Biochemist: The target is an Hpt domain-containing protein from Psychrobacter.

Target sequence: MSQSSTDNTDRSLIDSEQFEEMRDLLDDEFDDLVQAYILDSQARLTTLRSALLNNDNATGYDAAHTLKGASANLGATQLAQLCHQLQEACREQQISAQAALLDSIENTLYLVQQEINQRLGHQ

Starting minibinder: MKEFRKLVIEIMKEILENGGMTVEEVYKIKAELLEYLKENLSEEDYEEMKEYAENAFALVLIVVRRRQ

A model of the two together, with the target as the first chain:
């Protein structure tokens, strides 16, 4: 484990071995899965912001859980960890205090999506 | 643990390759996979792989529903 907890730029946003294994195994189907992830993650982010504003911890918990698992599936382990922190905060009824964490999730999701597009040759 | 993650991905591929698969069939496959994982993993490892598998199937279902 050589991952640095202080580096949020290019390193460890997506685990290359896990991502490329999924890409190789899914072959022609990989683009559909990635497109589904991008759409679902944007929908989850929208849901999380609404849940924060409405102090809706149950909805926030479910959305964070979904985004965490989807991100982990593609190898986006740092994003998955941030989602786990938000999920735990929702379990403790603290979603309304999590604006900074949600900003971090949004920024990291944007970078993850950029890295996905670079790996696929998209812009 | 990596062997089970690979199994989940291979099942995802089979589902995605079958353009005629229904939502009901996908849920049945998920149930069978979760039972297999429960029988072959410790309780602790099962909870981790269950989460992985459930999230993988949620993404697959988004694709399957869009193909309607």
């Amino acid at each position: 484990m050589s991952q640095s907890s202080t580096d949020n730029t290019d390193r460890s946003l997506i685990d290359s071995e896990q991502f490329e294994e999924m890409r190789d195994l899914l072959d022609d189907e990989f683009d559909d899965l990635v497109q589904a992830y991008i759409l679902d993650s944007q929908a989850r982010l929208t849901t999380l912001r609404s849940a924060l504003l409405n102090n809706d911890n149950a909805t926030g918990y479910d959305a964070a859980h979904t985004l965490k698992g989807a991100s982990a599936n593609l190898g986006a382990t740092q994003l998955a960890q941030l989602c786990h922190q938000l999920q735990e905060a929702c379990r403790e009824q603290q979603i309304s205090a999590q604006a900074a964490l949600l900003d971090s999730i949004e920024n990291t999701l944007y970078l993850v999506q950029q890295e996905i597009n670079q790996r696929l040759g998209h812009q | 643990m990596k062997e089970f993650r690979k199994l989940v991905i291979e099942i995802m591929k089979e589902i995605l390759e079958n353009g005629g698969m229904t939502v009901e069939e996908v849920y049945k496959i998920k149930a069978e996979l979760l039972e297999y994982l429960k029988e072959n993993l410790s309780e602790e490892d099962y909870e981790e792989m269950k989460e992985y598998a459930e999230n993988a199937f949620a993404l697959v279902l988004i694709v399957v529903r869009r193909r309607q």

Structural biologist: All structures and binding outcomes here are computational estimates, and none has been measured.

Biochemist: What does the first step, binder arginine 66 to lysine, do?

Structural biologist: It is predicted to be neutral, so the starting design remains the incumbent, the best so far. Both positive side chains, on binder helix 3, only graze target Ala36 and Leu39.

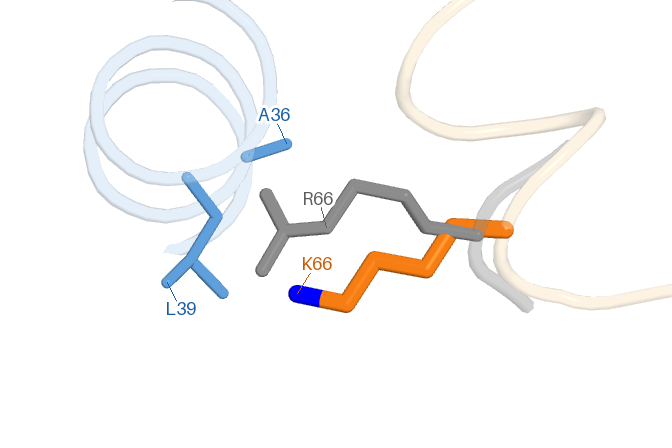
Arginine 66 to lysine near target Ala36 and Leu39, with the old side chain gray, the new one orange and target residues blue. These views use one predicted model apiece and draw its polar contacts as dashes; the text goes by what most predictions agree on, which may be fewer bonds.

Biochemist: And binder glutamate 51 to aspartate?

Structural biologist: It scores level with the incumbent and is not kept. Glu51, on helix 3, touches target His65 and forms a salt bridge with target Lys68. The shorter aspartate holds neither contact, which suggests that both are dispensable.

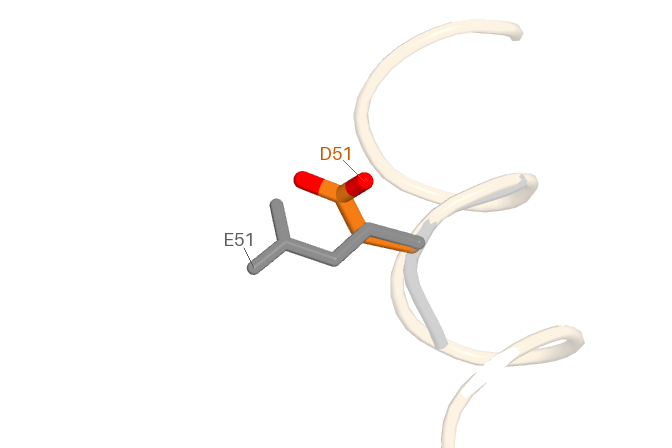
Glutamate 51 to aspartate, with no target residue close enough to draw.

Biochemist: What about binder alanine 58 to aspartate?

Structural biologist: The modelled interface improves greatly, and this becomes the incumbent. Alanine has no steady partner, whereas aspartate reaches from helix 3 to target Gly69, whose lack of a side chain may leave room for it. Elsewhere, binder Arg5 gains a salt bridge to target Glu21 and binder Arg66 settles against target Leu39, while binder Arg67 loses its bridge to target Glu29. The benefit may therefore extend beyond the replaced residue.

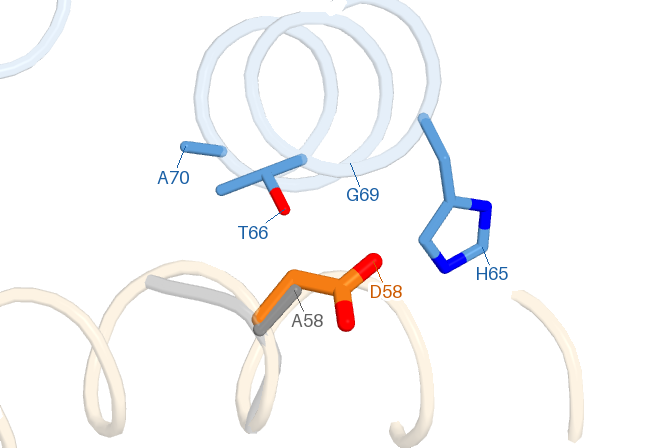
Alanine 58 to aspartate, with target His65, Thr66, Gly69 and Ala70.

Biochemist: How do binder arginine 5 to tyrosine and isoleucine 62 to leucine fare together?

Structural biologist: The pair scores below the incumbent and is dropped. Tyrosine, on helix 1, gives up the salt bridge to target Glu21. Leucine, on helix 3, keeps target Ala36 and Asp40 but loses Tyr37. This step cannot separate their effects.

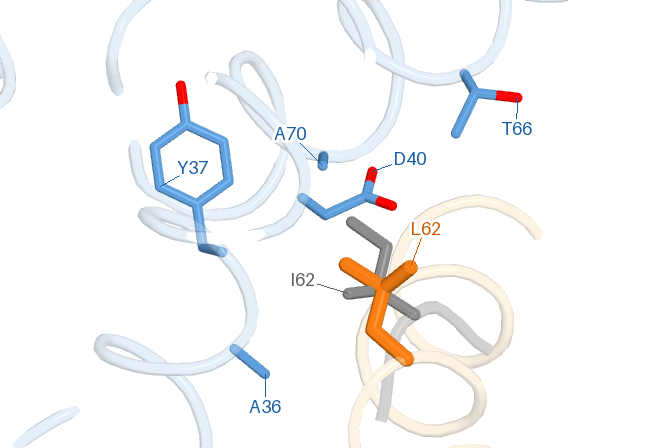
Isoleucine 62 to leucine, with target Ala36, Tyr37 and Asp40.

Biochemist: What happens with binder lysine 13 to tryptophan?

Structural biologist: The design is predicted to bind far worse, so lysine stays. Either residue rests against target Leu26 from helix 1, but binder Glu17 now loses target Glu29, and binder Asp58 loses target Gly69. The bulky ring may shift how the binder sits.

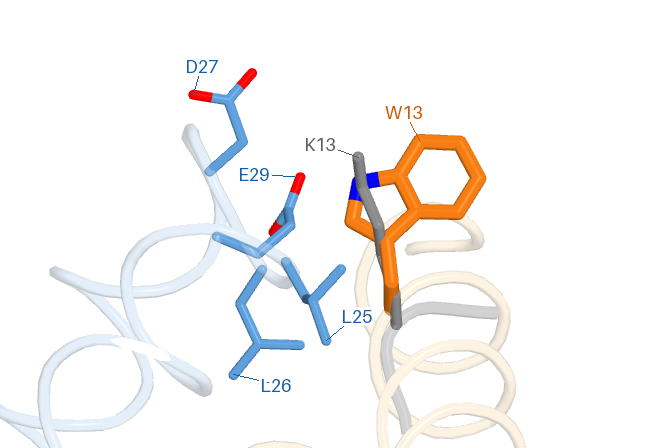
Lysine 13 to tryptophan, with target Leu25, Leu26, Asp27 and Glu29.

Biochemist: And binder arginine 66 to asparagine?

Structural biologist: The predicted effect is strongly negative, and the incumbent stands. Arginine now lies against target Ala36 and Leu39, which asparagine hardly reaches. Binder Leu16, Asp58 and Leu59 also lose target Leu33, Gly69 and Leu74, respectively. That wider rearrangement may matter more than the local loss.

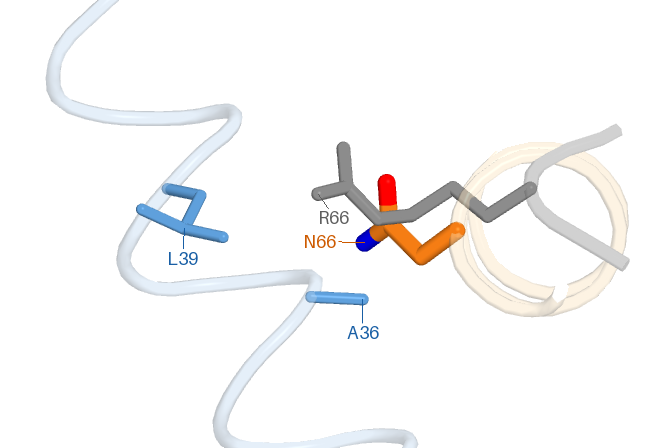
Arginine 66 to asparagine, with target Ala36 and Leu39.

Biochemist: What does binder arginine 5 to tryptophan do?

Structural biologist: It scores far below the incumbent and is discarded. Tryptophan finds no steady partner, and target Glu21 loses both the salt bridge and its contact with binder Ile9. Neither aromatic residue tried here engages the target, suggesting that this spot suits a long, positive side chain.

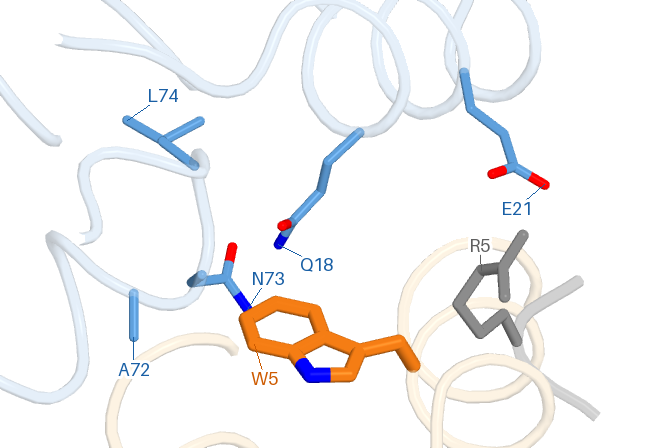
Arginine 5 to tryptophan, with target Gln18, Glu21 and Asn73.

Biochemist: What about binder glutamate 17 to phenylalanine with glutamate 47 to alanine?

Structural biologist: Together they are predicted to be beneficial, and both enter the incumbent. Glu17, on helix 1, sits against the like charge of target Glu29, which phenylalanine only brushes. Position 47, on helix 3, has no steady target contact before or after. Removing negative charge may help against this acidic target, but neither replacement can be credited alone.

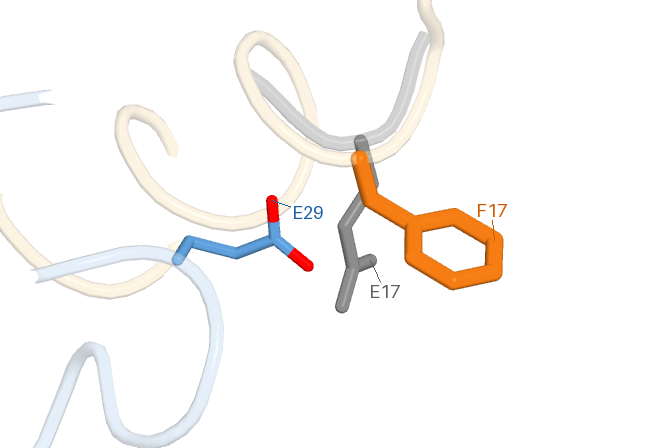
Glutamate 17 to phenylalanine, with target Glu29.

Biochemist: How does binder lysine 13 to methionine fare?

Structural biologist: The modelled interface deteriorates sharply, so lysine is retained. Methionine still touches target Leu26, although binder Ile9 loses target Met22. Like tryptophan, it preserves the local packing but removes the charge. Lysine may be favored because target Asp27 and Glu29 are nearby, even without a salt bridge.

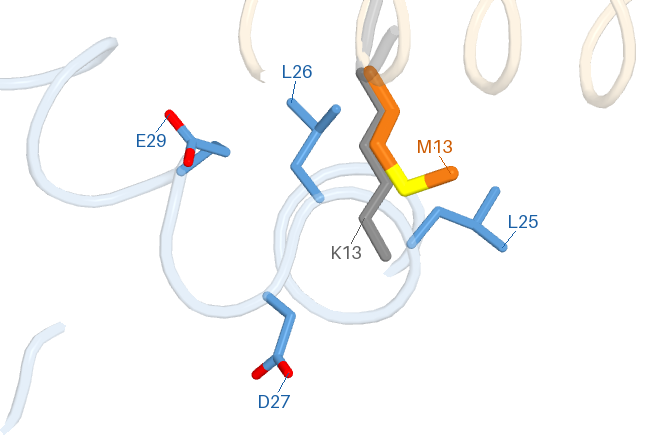
Lysine 13 to methionine, with target Leu25, Leu26, Asp27 and Glu29.

Biochemist: And binder phenylalanine 17 to leucine with leucine 59 to valine?

Structural biologist: That design is predicted to bind much worse and is set aside. Leu59, on helix 3, nestles among target Leu33, Tyr37, Ala70, Asn73 and Leu74, and the shorter valine loses Tyr37 and Leu74. Binder Leu17 makes firmer contact with target Glu29 than phenylalanine does. Underfilling a largely hydrophobic pocket is a plausible cause, though the valine is not tested alone.

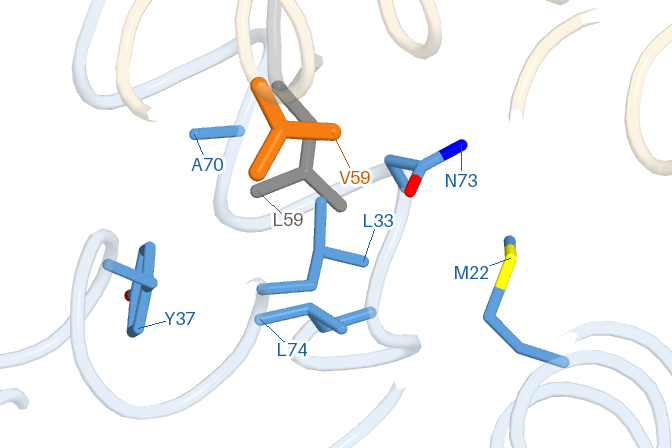
Leucine 59 to valine, with target Leu33, Tyr37, Ala70, Asn73 and Leu74.

Biochemist: What does binder isoleucine 62 to leucine do by itself?

Structural biologist: It is predicted to be strongly deleterious, so isoleucine stays. Both isomers contact target Ala36 and Asp40, but binder Asp58 loses target Gly69, as it does in the earlier step containing Leu62. Moving the side chain's branch point may disturb how helix 3 lies on the target.

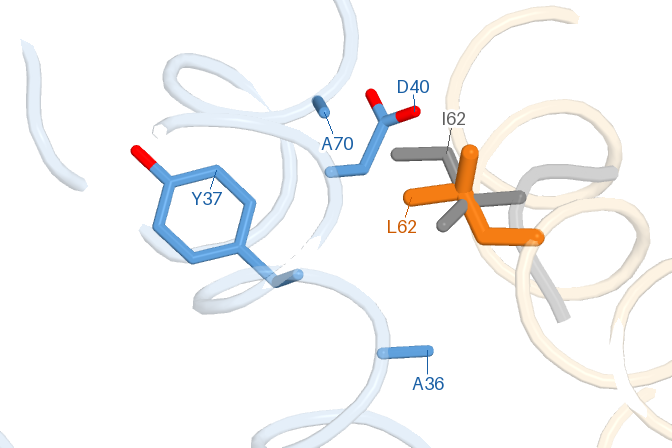
Isoleucine 62 to leucine, with target Ala36, Tyr37, Asp40 and Ala70.

Biochemist: What about binder methionine 12 to glutamine?

Structural biologist: It scores above the incumbent and takes its place. Methionine, on helix 1, leans on target Met22, while glutamine instead hydrogen-bonds to target Asn73. Binder Lys13 also gains a hydrogen bond to the backbone of target Leu25, though binder Leu16 loses target Leu26. An amide of similar length probably helps by giving the target's asparagine a polar partner.

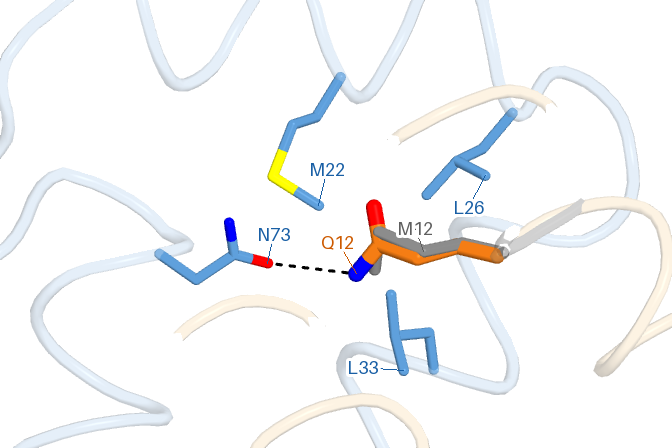
Methionine 12 to glutamine, with target Met22, Leu26, Leu33 and Asn73.

Biochemist: And binder lysine 6 to alanine?

Structural biologist: The predicted effect is negligible, and the incumbent is unchanged. Lysine lies against target Leu25 from helix 1, while alanine scarcely reaches it, so that contact seems to contribute little.

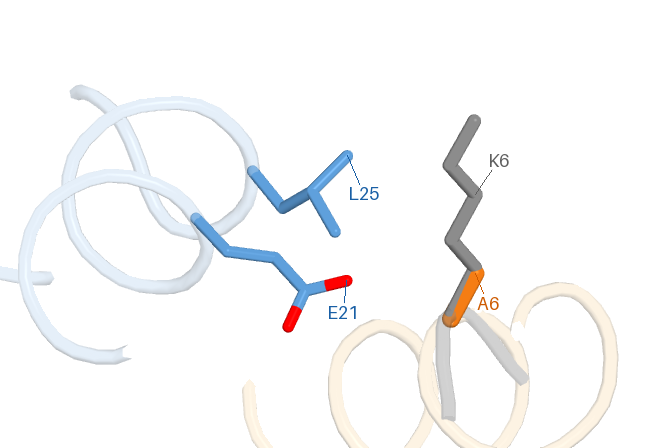
Lysine 6 to alanine, with target Glu21 and Leu25.

Biochemist: What happens on returning binder phenylalanine 17 to glutamate?

Structural biologist: It scores about the same, and phenylalanine stays. Glutamate again sits against the like charge of target Glu29, and binder Lys13 loses its hydrogen bond, without evident cost. This weakens the idea that relieving that repulsion explains the earlier gain. Binder Ala47 may contribute, but it is never tested alone.

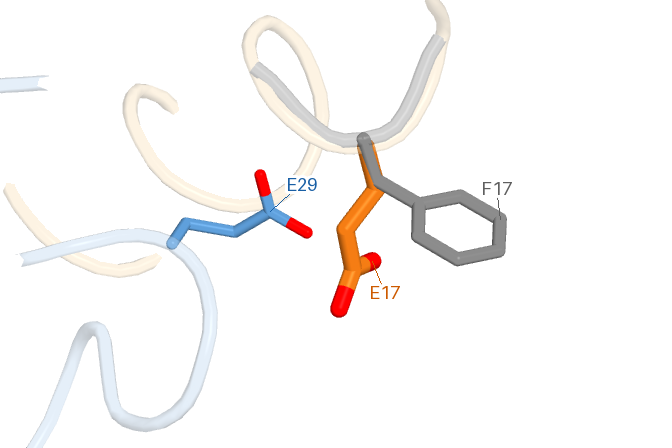
Phenylalanine 17 to glutamate, with target Glu29.

Biochemist: How do binder lysine 6 to arginine and leucine 16 to arginine fare?

Structural biologist: The modelled interface deteriorates greatly, and neither is kept. Position 6 still touches target Leu25. Leu16, also on helix 1, rests on target Glu29 and Leu33; arginine keeps Leu33 and hydrogen-bonds to the Glu29 backbone, while binder Val63 loses Leu33. A charged group may be unwelcome beside that hydrophobic residue, although either replacement could be responsible.

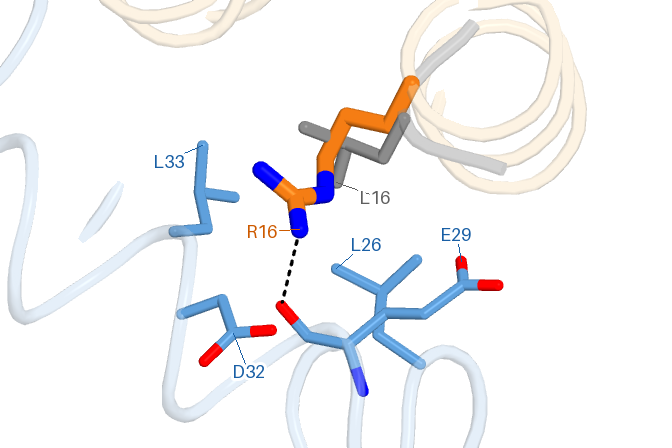
Leucine 16 to arginine, with target Leu26, Glu29, Asp32 and Leu33.

Biochemist: And binder glutamate 35 to glutamine?

Structural biologist: It is predicted to be neutral and is not carried forward. Neither residue makes steady target contact from helix 2, and removing a negative charge here brings no apparent benefit.

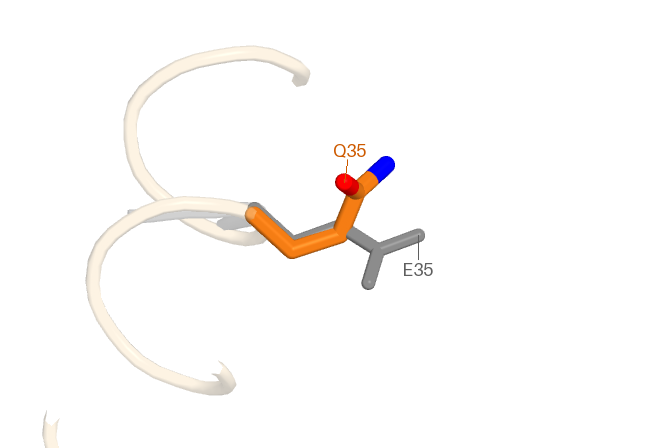
Glutamate 35 to glutamine, with no target residue close enough to draw.

Biochemist: What does binder arginine 66 to alanine do?

Structural biologist: It scores on a par with the incumbent, which keeps arginine. Alanine gives up target Ala36 and Leu39, so those contacts look optional in this design. Their loss alone therefore does not explain the large penalty for asparagine in an earlier incumbent.

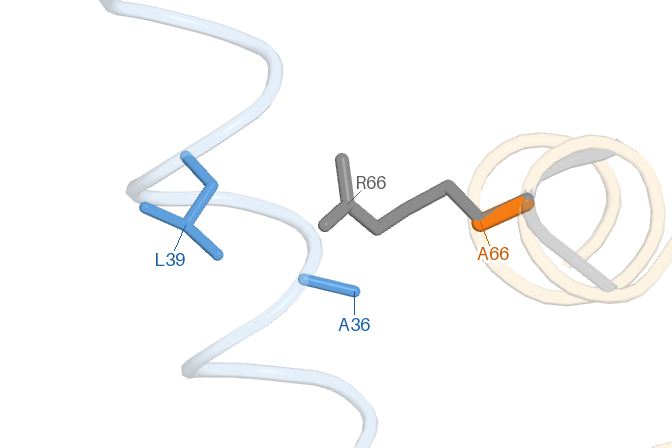
Arginine 66 to alanine, with target Ala36 and Leu39.

Biochemist: What about binder isoleucine 62 to alanine?

Structural biologist: The predicted effect is negative, so isoleucine remains. Alanine keeps target Ala36 and Asp40 but loses Thr66, and binder Ile9 parts from target Met22. Since leucine also fares poorly, this site appears to select for shape as well as size.

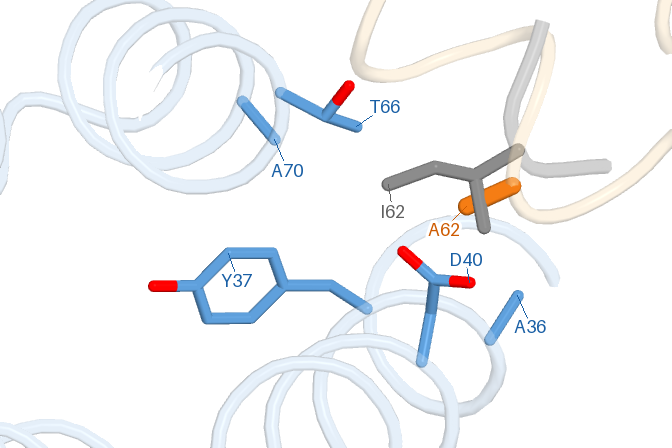
Isoleucine 62 to alanine, with target Ala36, Asp40 and Thr66.

Biochemist: And binder glutamine 12 to valine?

Structural biologist: The design is predicted to bind far worse, and glutamine stays. Valine touches target Leu26, but its side chain cannot hydrogen-bond to target Asn73. Binder Ile9 and Asn55 also lose target Glu21 and Ala72, respectively. With methionine and valine both scoring below glutamine, a polar partner seems more useful here than hydrophobic packing.

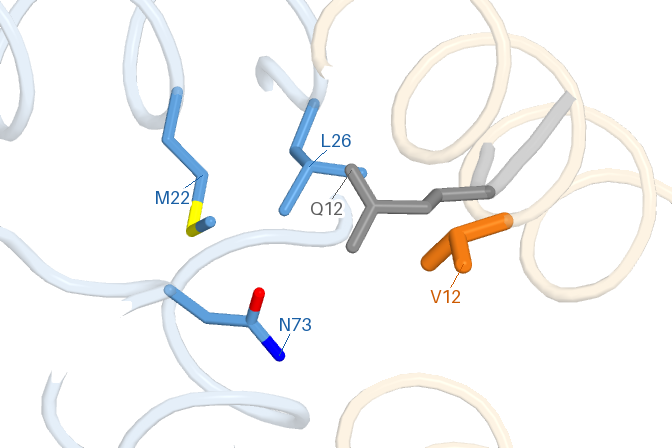
Glutamine 12 to valine, with target Met22, Leu26 and Asn73.

Biochemist: Which design is best overall?

Structural biologist: The incumbent carrying alanine 58 to aspartate, glutamate 17 to phenylalanine, glutamate 47 to alanine and methionine 12 to glutamine. It scores far above the start, and its interface is predicted with confidence.

Final sequence: MKEFRKLVIEIQKEILFNGGMTVEEVYKIKAELLEYLKENLSEEDYAEMKEYAENAFDLVLIVVRRRQ

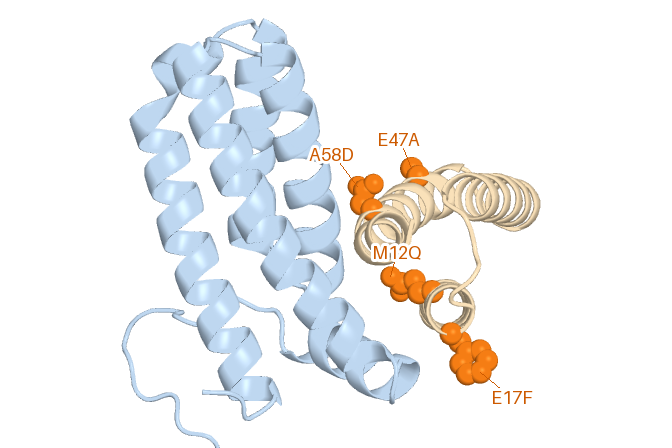
The whole final complex, with the target pale blue, the binder pale orange and side chains that differ from the start as orange spheres.

Biochemist: What does this target want from a binder?

Structural biologist: The predictions favor hydrophobic packing from binder helices 1 and 3, supported by well-placed polar groups. On helix 1, they favor Arg5 for a salt bridge to target Glu21, Gln12 for a hydrogen bond to target Asn73, and Lys13 beside target Leu25 and Leu26. Binder Ile9 and Leu16 cover the target's hydrophobic surface around Met22 and Leu33.

On helix 3, they favor Asp58, which in the final model touches target Gly69 and hydrogen-bonds to target His65, and the beta-branched Ile62 against target Ala36, Asp40 and Thr66. Binder Leu59 probably needs its full length to reach target Tyr37 and Leu74.

The predictions disfavor aromatics at binder position 5, hydrophobic replacements at 12 or 13, leucine or alanine at 62, and asparagine at 66, although alanine is tolerated there. Arginine at 16 and valine at 59 also look best avoided, with less certainty because each is tried only alongside another replacement.